# Substitution analysis of a nanobody designed against CutA

The target is the periplasmic divalent cation tolerance protein CutA.

Target sequence: MDGASGSESGYRIVMVTAPAESAGQMARALVKRGLAACVNVVPGLKSIYRWRGNVEESSEVLLIAKTTSGAVGRLIEAVRELHPYEVPEIVSIEIAEGLPEYLRWISESVP

Starting nanobody, numbered sequentially along the chain: EVQLVESGGGLVQPGGSLRLSCAASGFTFRNKKMSWVRQAPGKGLEWIGRIGFLGITKYNPSLQSLVTISRDNSKNTLYLQMNSLRAEDTATYYCARIDRTRPDERFYWGQGTTVTVSS

This is the structural model for those sequences.
């Protein structure tokens, strides 16, 4: 929340949308490789967007990864590797605060 | 423009090995996932596998024991190593770049290189 959001300290939520058949494998790989402490896989996502002049609609899954600010770059590259799309939706949001023990666990899970 | 040029095909005996190459140009090769596909005479396309930017491969389970995909980003080259070849592996082999978006899939491939496995 304060100016301590300098990019190399802190914690991030990284949101990724993906087709359902890719989401579980991707989530498992991110955790196994130490790029995220936890990844929630949330089904039932409807994506509505403009594509080549038309409004399109797709059924997808939302992945919510919890990681450190320092790992976000590596996490993004791993998602690009694992994701079926050429330009996947990957965005991060700073975690302003949380349960200290949980945040510490994130740090311990993501070297 | 995207160009993919396969090479290294030819006649090989059953049980033999062969390494195919694919020279890529017209795009930033190191940023793209690359695939191999094949088409046996009179058959449809069969996906062999792919390799991503980090070198992580995924293979058709029926072919996994026979093939290894690798890449050399400094040479813009994709490779397919095939071992223990059988007559059923006779096919035209294509290097491919398959770009998938949410609604669309776009396929770039070369002219192929022919492998014949025969006594």
């Amino acid at each position: 929340m304060d100016g301590a959001s300098g990019s190399e300290s802190g914690y991030r939520i990284v949101m990724v949308t993906a087709p359902a058949e890719s989401a579980g494998q991707m989530a498992r790989a991110l955790v196994k490789r130490g790029l995220a402490a936890c990844v929630n896989v949330v089904p039932g996502l409807k994506s509505i967007y403009r594509w080549r002049g038309n409004v399109e609609e797709s059924s997808e899954v939302l992945l919510i990864a919890k990681t450190t600010s320092g790992a976000v770059g590596r996490l993004i590259e791993a998602v690009r590797e694992l994701h079926p799309y050429e330009v996947p939706e990957i965005v991060s949001i700073e975690i302003a605060e949380g349960l200290p023990e949980y945040l510490r666990w994130i740090s311990e899970s993501v070297p | 423009e995207v160009q993919l040029v396969e090479s290294g095909g030819g006649l090989v005996q059953p049980g033999g090995s062969l390494r195919l190459s694919c020279a890529a140009s017209g795009f930033t090769f190191r940023n793209k996932k690359m695939s191999w596909v094949r088409q046996a005479p009179g058959k449809g396309l069969e996906w062999i596998g792919r390799i991503g930017f980090l070198g992580i491969t995924k293979y058709n389970p029926s072919l996994q024991s026979l093939v290894t995909i690798s890449r050399d980003n400094s040479k813009n080259t994709l490779y397919l190593q095939m071992n223990s070849l059988r007559a059923e592996d006779t096919a035209t082999y294509y290097c491919a770049r398959i770009d998938r978006t949410r609604p669309d899939e776009r396929f770039y491939w070369g002219q192929g290189t022919t492998v014949t496995v025969s006594s």

All structures and binding outcomes described here come from computational prediction rather than measurement.

## CDR1, CDR2 and the helix carrying CutA Glu81

The p.Leu54Arg mutant is predicted to bind far less avidly than the starting nanobody, which remains the template (the best design so far, from which each mutant is made). Binder Leu54 rests against CutA Glu81 and hydrogen-bonds to it through the backbone, whereas the mutant cannot be placed reliably. Although arginine might seem a natural partner for glutamate, the site may prefer a compact, nonpolar side chain.

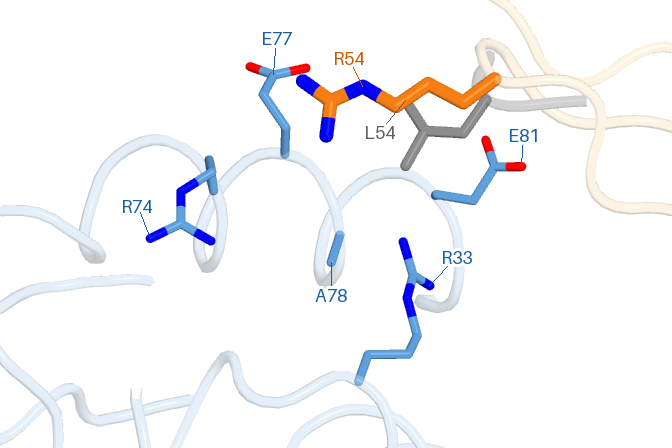
The p.Leu54Arg substitution is overlaid on the template pose near CutA Glu77 and Glu81, with the old side chain gray, the new one orange and target residues blue. Dashes in these pictures mark polar contacts in a single prediction; the text goes by what most predictions agree on, which may be fewer bonds.

Under p.Asn31Trp, predicted affinity goes up, and this mutant becomes the template. Neither asparagine nor tryptophan at this CDR1 position touches the target consistently, so direct contacts do not explain the gain. Binder Leu54 now also meets CutA Glu77, which may reflect a small shift in how the loops sit.

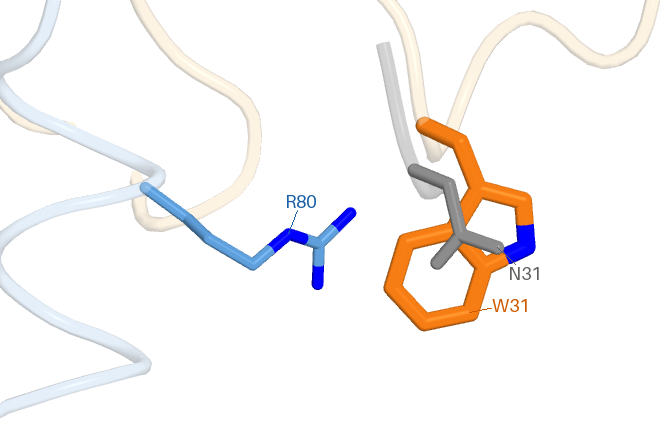
The p.Asn31Trp substitution is shown with CutA Arg80.

## Contacts across the three loops

The computed outcome of p.Leu54His, p.Arg100Val and p.Arg102Trp for target engagement is a large loss. In the template's CDR3, Arg100 forms a salt bridge with CutA Glu21, and Arg102 pairs with CutA Glu60 and Glu89. No dependable binding mode emerges for the mutant. Removing positive charge from this acidic surface is a plausible cause, although the change at position 54 may contribute.

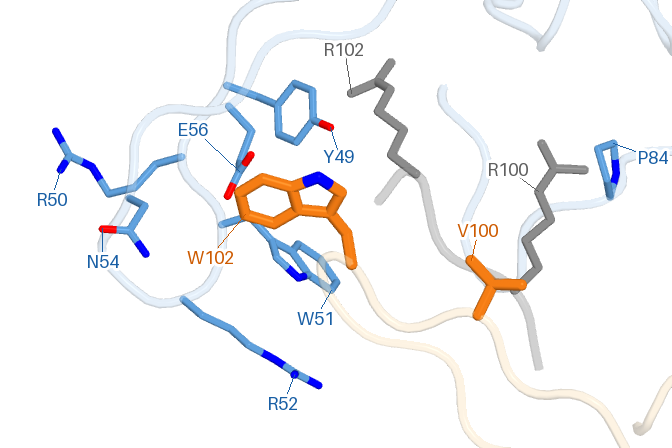
The p.Arg102Trp and p.Arg100Val substitutions are overlaid on the template pose near CutA Tyr49, Trp51 and Pro84.

The p.Phe53Leu mutant is expected to bind less avidly than the template. Binder Phe53 lies against CutA Arg80 and Glu81, and with leucine the nanobody's placement becomes uncertain. In this template, the broad aromatic ring may help to seat CDR2 on the helix.

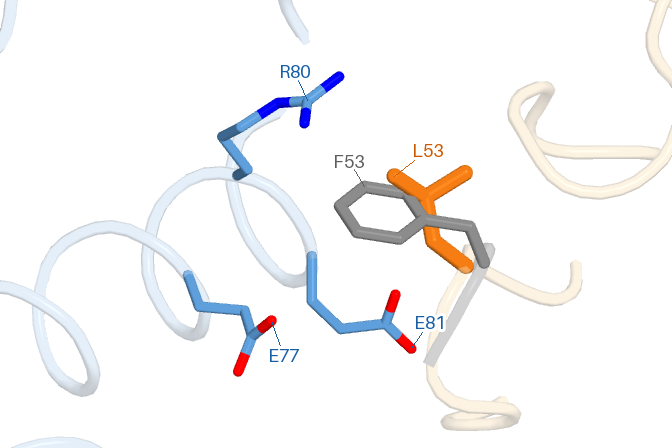
The p.Phe53Leu substitution is shown beside CutA Glu77, Arg80 and Glu81.

Under p.Lys33Arg with p.Leu54Asp, modelled affinity falls sharply. Binder Lys33 donates hydrogen bonds to the backbone of CutA Arg80, His83 and Tyr85, while the mutant yields no trustworthy complex. The wider guanidinium group may fit this site poorly, and aspartate would bring negative charge toward CutA Glu77 and Glu81. The two effects cannot be separated.

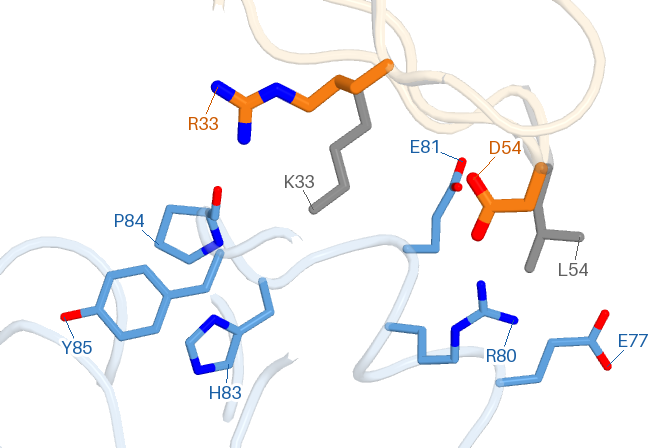
The p.Lys33Arg and p.Leu54Asp substitutions are overlaid on the template pose near CutA Glu77, Arg80, Glu81 and His83.

For p.Lys33Phe, p.Leu54Arg and p.Arg102Pro together, the predicted outcome is a severe loss of engagement. Phenylalanine cannot supply the hydrogen bonds of binder Lys33, nor proline the salt bridges of binder Arg102, and the mutant has no well-defined position on CutA. Because p.Leu54Arg is already damaging alone, the result says little about the other two substitutions.

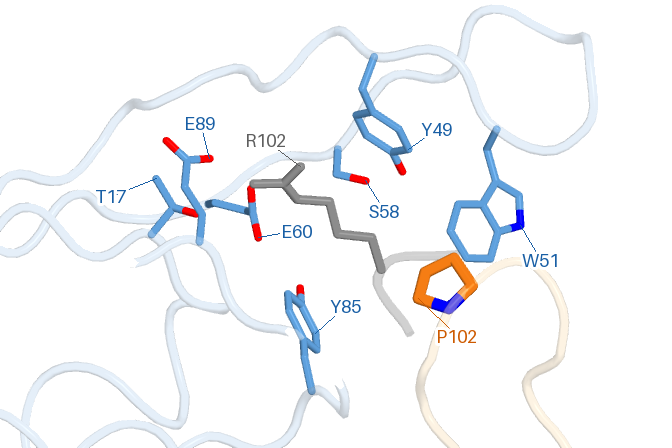
The p.Arg102Pro substitution is overlaid on the template pose among CutA Thr17, Tyr49, Glu60, Tyr85 and Glu89.

The mutant carrying p.Lys32Arg and p.Pro103Phe is predicted to bind much less avidly than the template. Binder Lys32 pairs with CutA Glu86, and binder Pro103 nestles against CutA Tyr49 and Trp51. The mutant's docking is unresolved even though its charge is unchanged. Losing proline's rigidity may reshape CDR3, though the bulkier arginine could also be responsible.

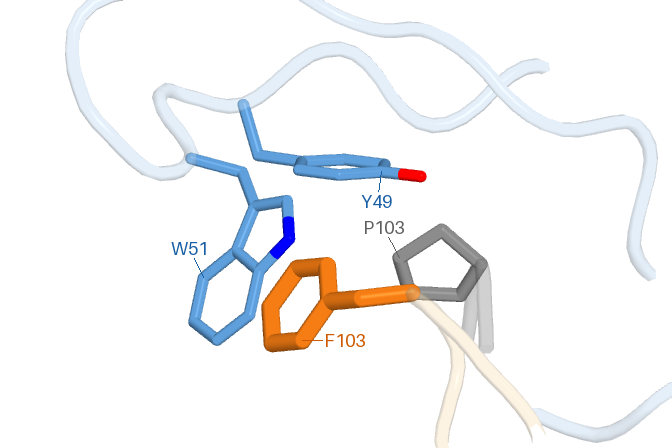
The p.Pro103Phe substitution is shown against CutA Tyr49 and Trp51.

## CDR2 and the surface around CutA Gln25 and Leu82

Under p.Ile56Tyr with p.Lys58Met, predicted affinity rises, and both substitutions join Trp31 in the template. Binder Tyr56 keeps isoleucine's contacts with CutA Arg33 and Glu81 and extends to Ala78 and Leu82. Binder Met58 lies against CutA Gln25 and Leu82, where lysine only grazes Gln25. In addition, binder Arg50 reaches CutA Pro84, and the backbone of binder Tyr59 hydrogen-bonds to CutA Gln25. Together, the substitutions appear to cover this partly nonpolar patch more fully.

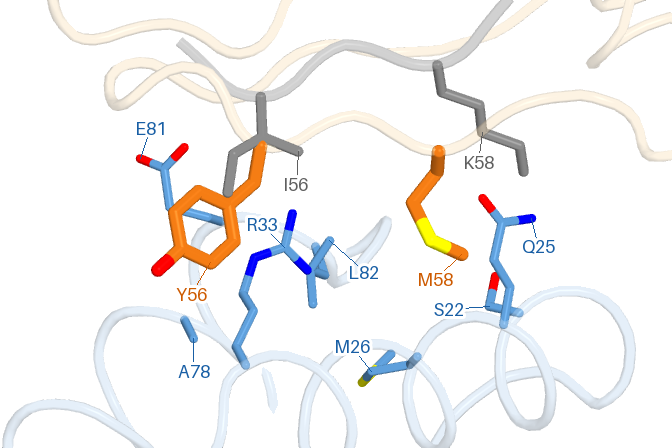
The p.Ile56Tyr and p.Lys58Met substitutions are shown with CutA Gln25, Arg33, Ala78, Glu81 and Leu82.

The modelled effect of p.Gly52Ser with p.Tyr56Ile on engagement is a large loss. Binder Gly52 just brushes CutA Glu81, and the mutant gives no convincing arrangement of the two proteins. Reverting position 56 removes the ring that reaches CutA Ala78 and Leu82, but earlier templates dock with isoleucine there. Serine may therefore crowd the loop, although it is not tested alone.

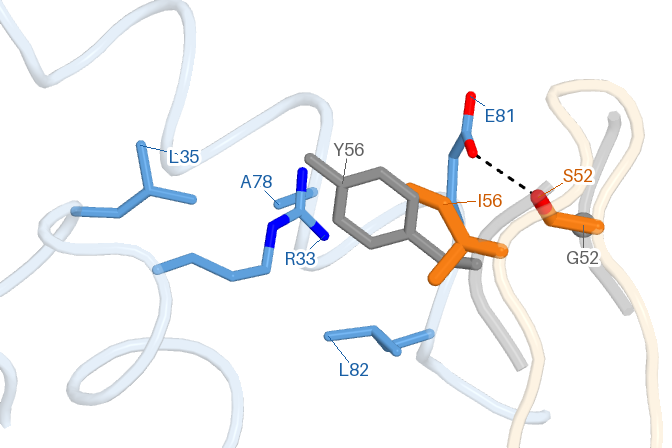
The p.Tyr56Ile and p.Gly52Ser substitutions are shown near CutA Arg33, Ala78, Glu81 and Leu82.

The mutant combining p.Lys33Phe, p.Thr57Ala and p.Arg100Lys is expected to bind far less avidly than the template. Its placement is too uncertain for new contacts to be assigned. Binder Thr57 only skims CutA Leu82, so the likelier causes are the missing hydrogen bonds of binder Lys33 or a poorer fit of lysine at position 100 against CutA Glu21, Pro84 and Tyr85.

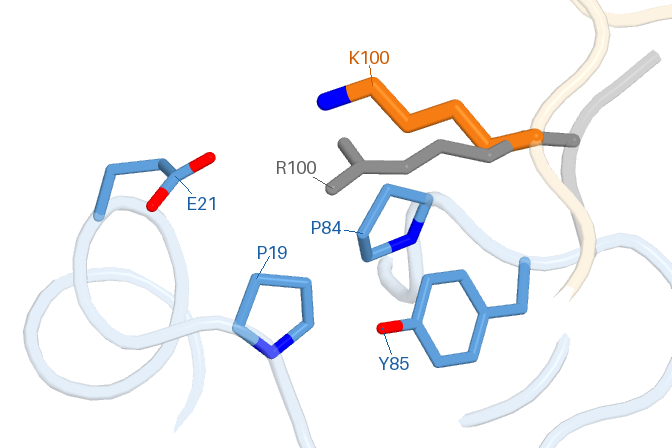
The p.Arg100Lys substitution is shown with CutA Pro19, Glu21, Pro84 and Tyr85.

Under p.Trp31Asp with p.Met58Tyr, computed affinity goes down. Binder position 31 still has no persistent target contact, while Tyr58 retains CutA Gln25 but loses Leu82. Binder Gly55 and Tyr56 give up their backbone hydrogen bonds to CutA Glu81, and Tyr56 also parts from CutA Leu82. This suggests a displacement of CDR2, to which either substitution could contribute.

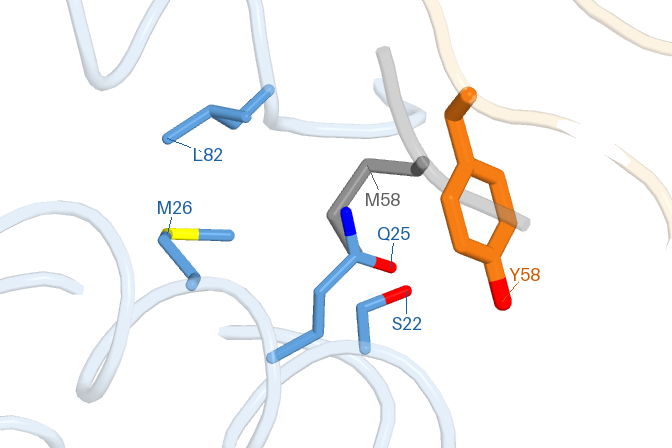
The p.Met58Tyr substitution is shown with CutA Ser22, Gln25, Met26 and Leu82.

## CDR3 and the flanks of CDR2

The predicted outcome of p.Arg100Met for engagement is a large loss. Methionine preserves the contacts with CutA Pro84 and Tyr85 and the main-chain hydrogen bond with Glu86, but the salt bridge to CutA Glu21 and the contact with Pro19 disappear. Since methionine mimics arginine's aliphatic stem, this single substitution points to the charged tip as the important feature.

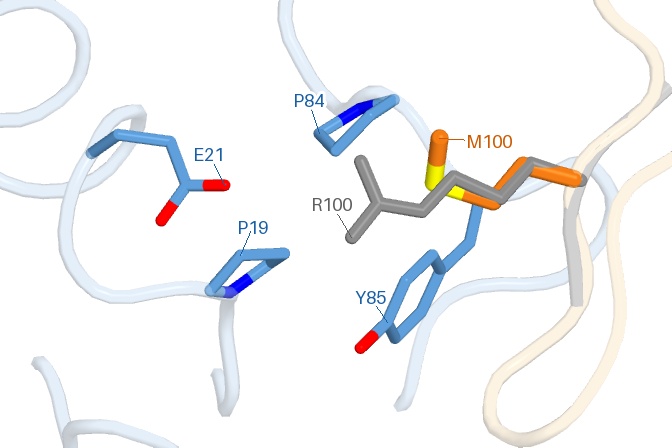
The p.Arg100Met substitution is shown among CutA Pro19, Glu21, Pro84 and Tyr85.

The mutant bearing p.Phe53Leu, p.Tyr59Ile and p.Thr101Trp is predicted to bind more avidly than the template, and it takes over that role. Binder Trp101 keeps threonine's contact with CutA Trp51 and adds Glu86 and Val87. Binder Leu53 and Ile59 retain backbone hydrogen bonds to CutA Glu81 and Gln25, respectively, although Leu53 lacks the contact with CutA Arg80. No single substitution can be credited, and p.Phe53Leu, unfavorable alone in an earlier template, is either tolerated or outweighed here.

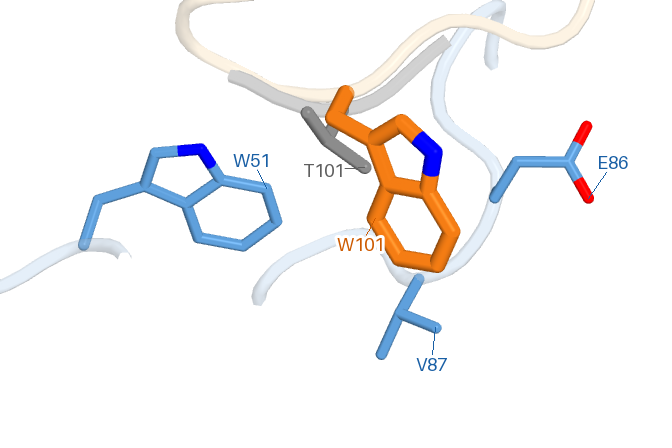
The p.Thr101Trp substitution is shown against CutA Trp51, Glu86 and Val87.

Under p.Arg50Tyr, p.Leu54Tyr and p.Ile59Tyr, expected affinity drops steeply. Binder Arg50 hydrogen-bonds to the backbone of CutA Leu82 and leans on Pro84, while binder Leu54 covers CutA Glu77 and Glu81. No reliable complex is obtained with the tyrosines. Because earlier templates accommodate Tyr59, the rings at positions 50 and 54 are the more probable obstacles.

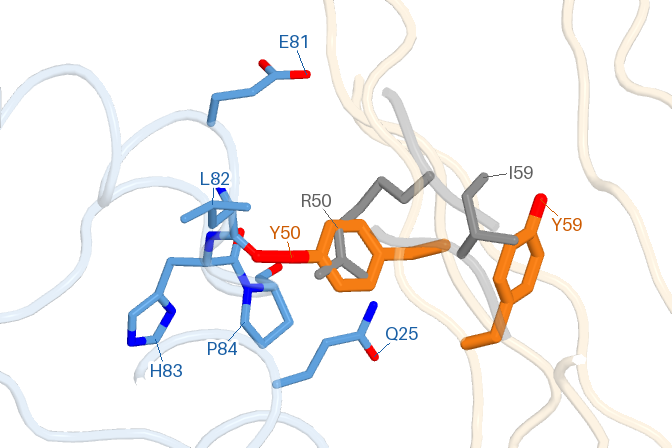
The p.Arg50Tyr and p.Ile59Tyr substitutions are shown near CutA Gln25, Leu82 and Pro84.

The computed outcome of p.Trp101Glu for engagement is essentially no change, and the template keeps tryptophan. Glutamate still contacts CutA Trp51 and Glu86, despite sharing the latter's charge, and loses Val87. Position 101 thus appears permissive, which cautions against attributing the earlier gain to the indole ring.

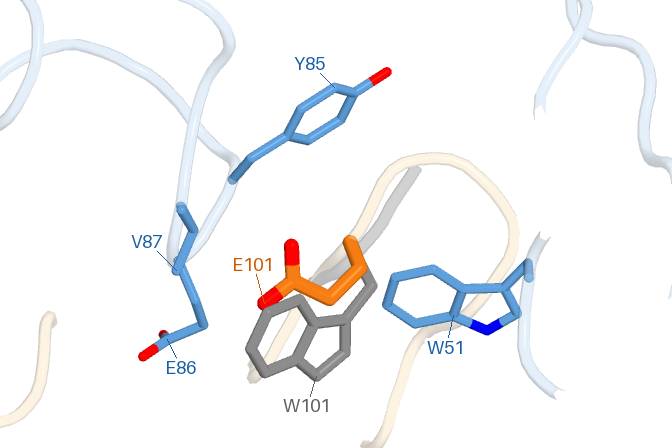
The p.Trp101Glu substitution is shown with CutA Trp51, Tyr85, Glu86 and Val87.

The p.Met58Tyr mutant is predicted to bind far less avidly than the template. Binder Met58 fits against CutA Gln25, Met26 and Leu82. Tyrosine keeps Gln25 but trades the other contacts for CutA Ser22 and a hydrogen bond to the backbone of Glu21. The new polar interaction apparently fails to repay the lost hydrophobic packing, consistent with the earlier mutant containing Tyr58.

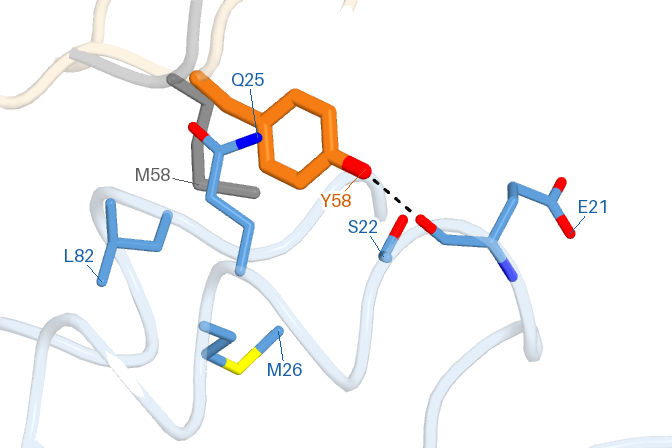
The p.Met58Tyr substitution is shown among CutA Glu21, Ser22, Gln25, Met26 and Leu82.

Under p.Thr57Gln, p.Arg100Tyr and p.Arg102Met, modelled affinity declines. Binder position 57 remains at the margin of CutA Leu82. Binder Tyr100 and Met102 preserve some of the arginines' packing, and binder Pro103 gains a contact with CutA Glu56. However, the salt bridges to CutA Glu21, Glu60 and Glu89 vanish along with the hydrogen bond to Thr17, which probably accounts for the decline. The contacts do not clearly explain why it is milder than that of p.Arg100Met alone.

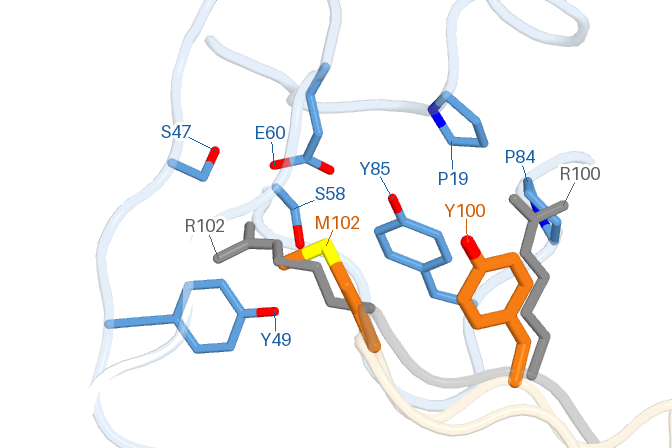
The p.Arg102Met and p.Arg100Tyr substitutions are shown with CutA Pro19, Tyr49, Glu60, Pro84 and Tyr85.

## The interface as a whole

The best design carries p.Asn31Trp, p.Phe53Leu, p.Ile56Tyr, p.Lys58Met, p.Tyr59Ile and p.Thr101Trp. Its interface is modelled with confidence, and its predicted binding is far better than that of the starting nanobody.

Final sequence: EVQLVESGGGLVQPGGSLRLSCAASGFTFRWKKMSWVRQAPGKGLEWIGRIGLLGYTMINPSLQSLVTISRDNSKNTLYLQMNSLRAEDTATYYCARIDRWRPDERFYWGQGTTVTVSS

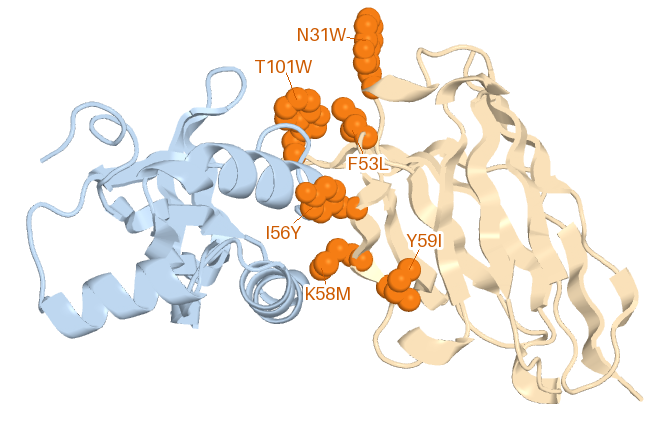
The final complex is shown with CutA in pale blue, the nanobody in pale orange and the side chains that differ from the start as orange spheres.

The predictions favor a binder that meets CutA's acidic residues with well-placed positive charges: Arg100 for target Glu21, Arg102 for target Glu60 and Glu89, and Lys32 for target Glu86. Binder Lys33 and Arg50 add hydrogen bonds to the target backbone, and Pro103 sits against target Tyr49 and Trp51. Of these binder residues, only Arg100 is tested in isolation.

Along the target's helices, the predictions favor close packing by CDR2, with leucine at 54, tyrosine at 56 and flexible, nonpolar methionine at 58, while the loop's backbone hydrogen-bonds to CutA Glu81. Tryptophan at binder position 31 helps without a lasting contact, and position 101 accepts either tryptophan or glutamate.

The clearest changes to avoid are removal of the charge at 100, arginine at 54 and tyrosine at 58. Other replacements of binder Leu54, and changes to Lys32, Lys33, Arg50, Gly52, Arg102 or Pro103, occur only in unfavorable combinations and warrant caution, although their individual costs remain unknown.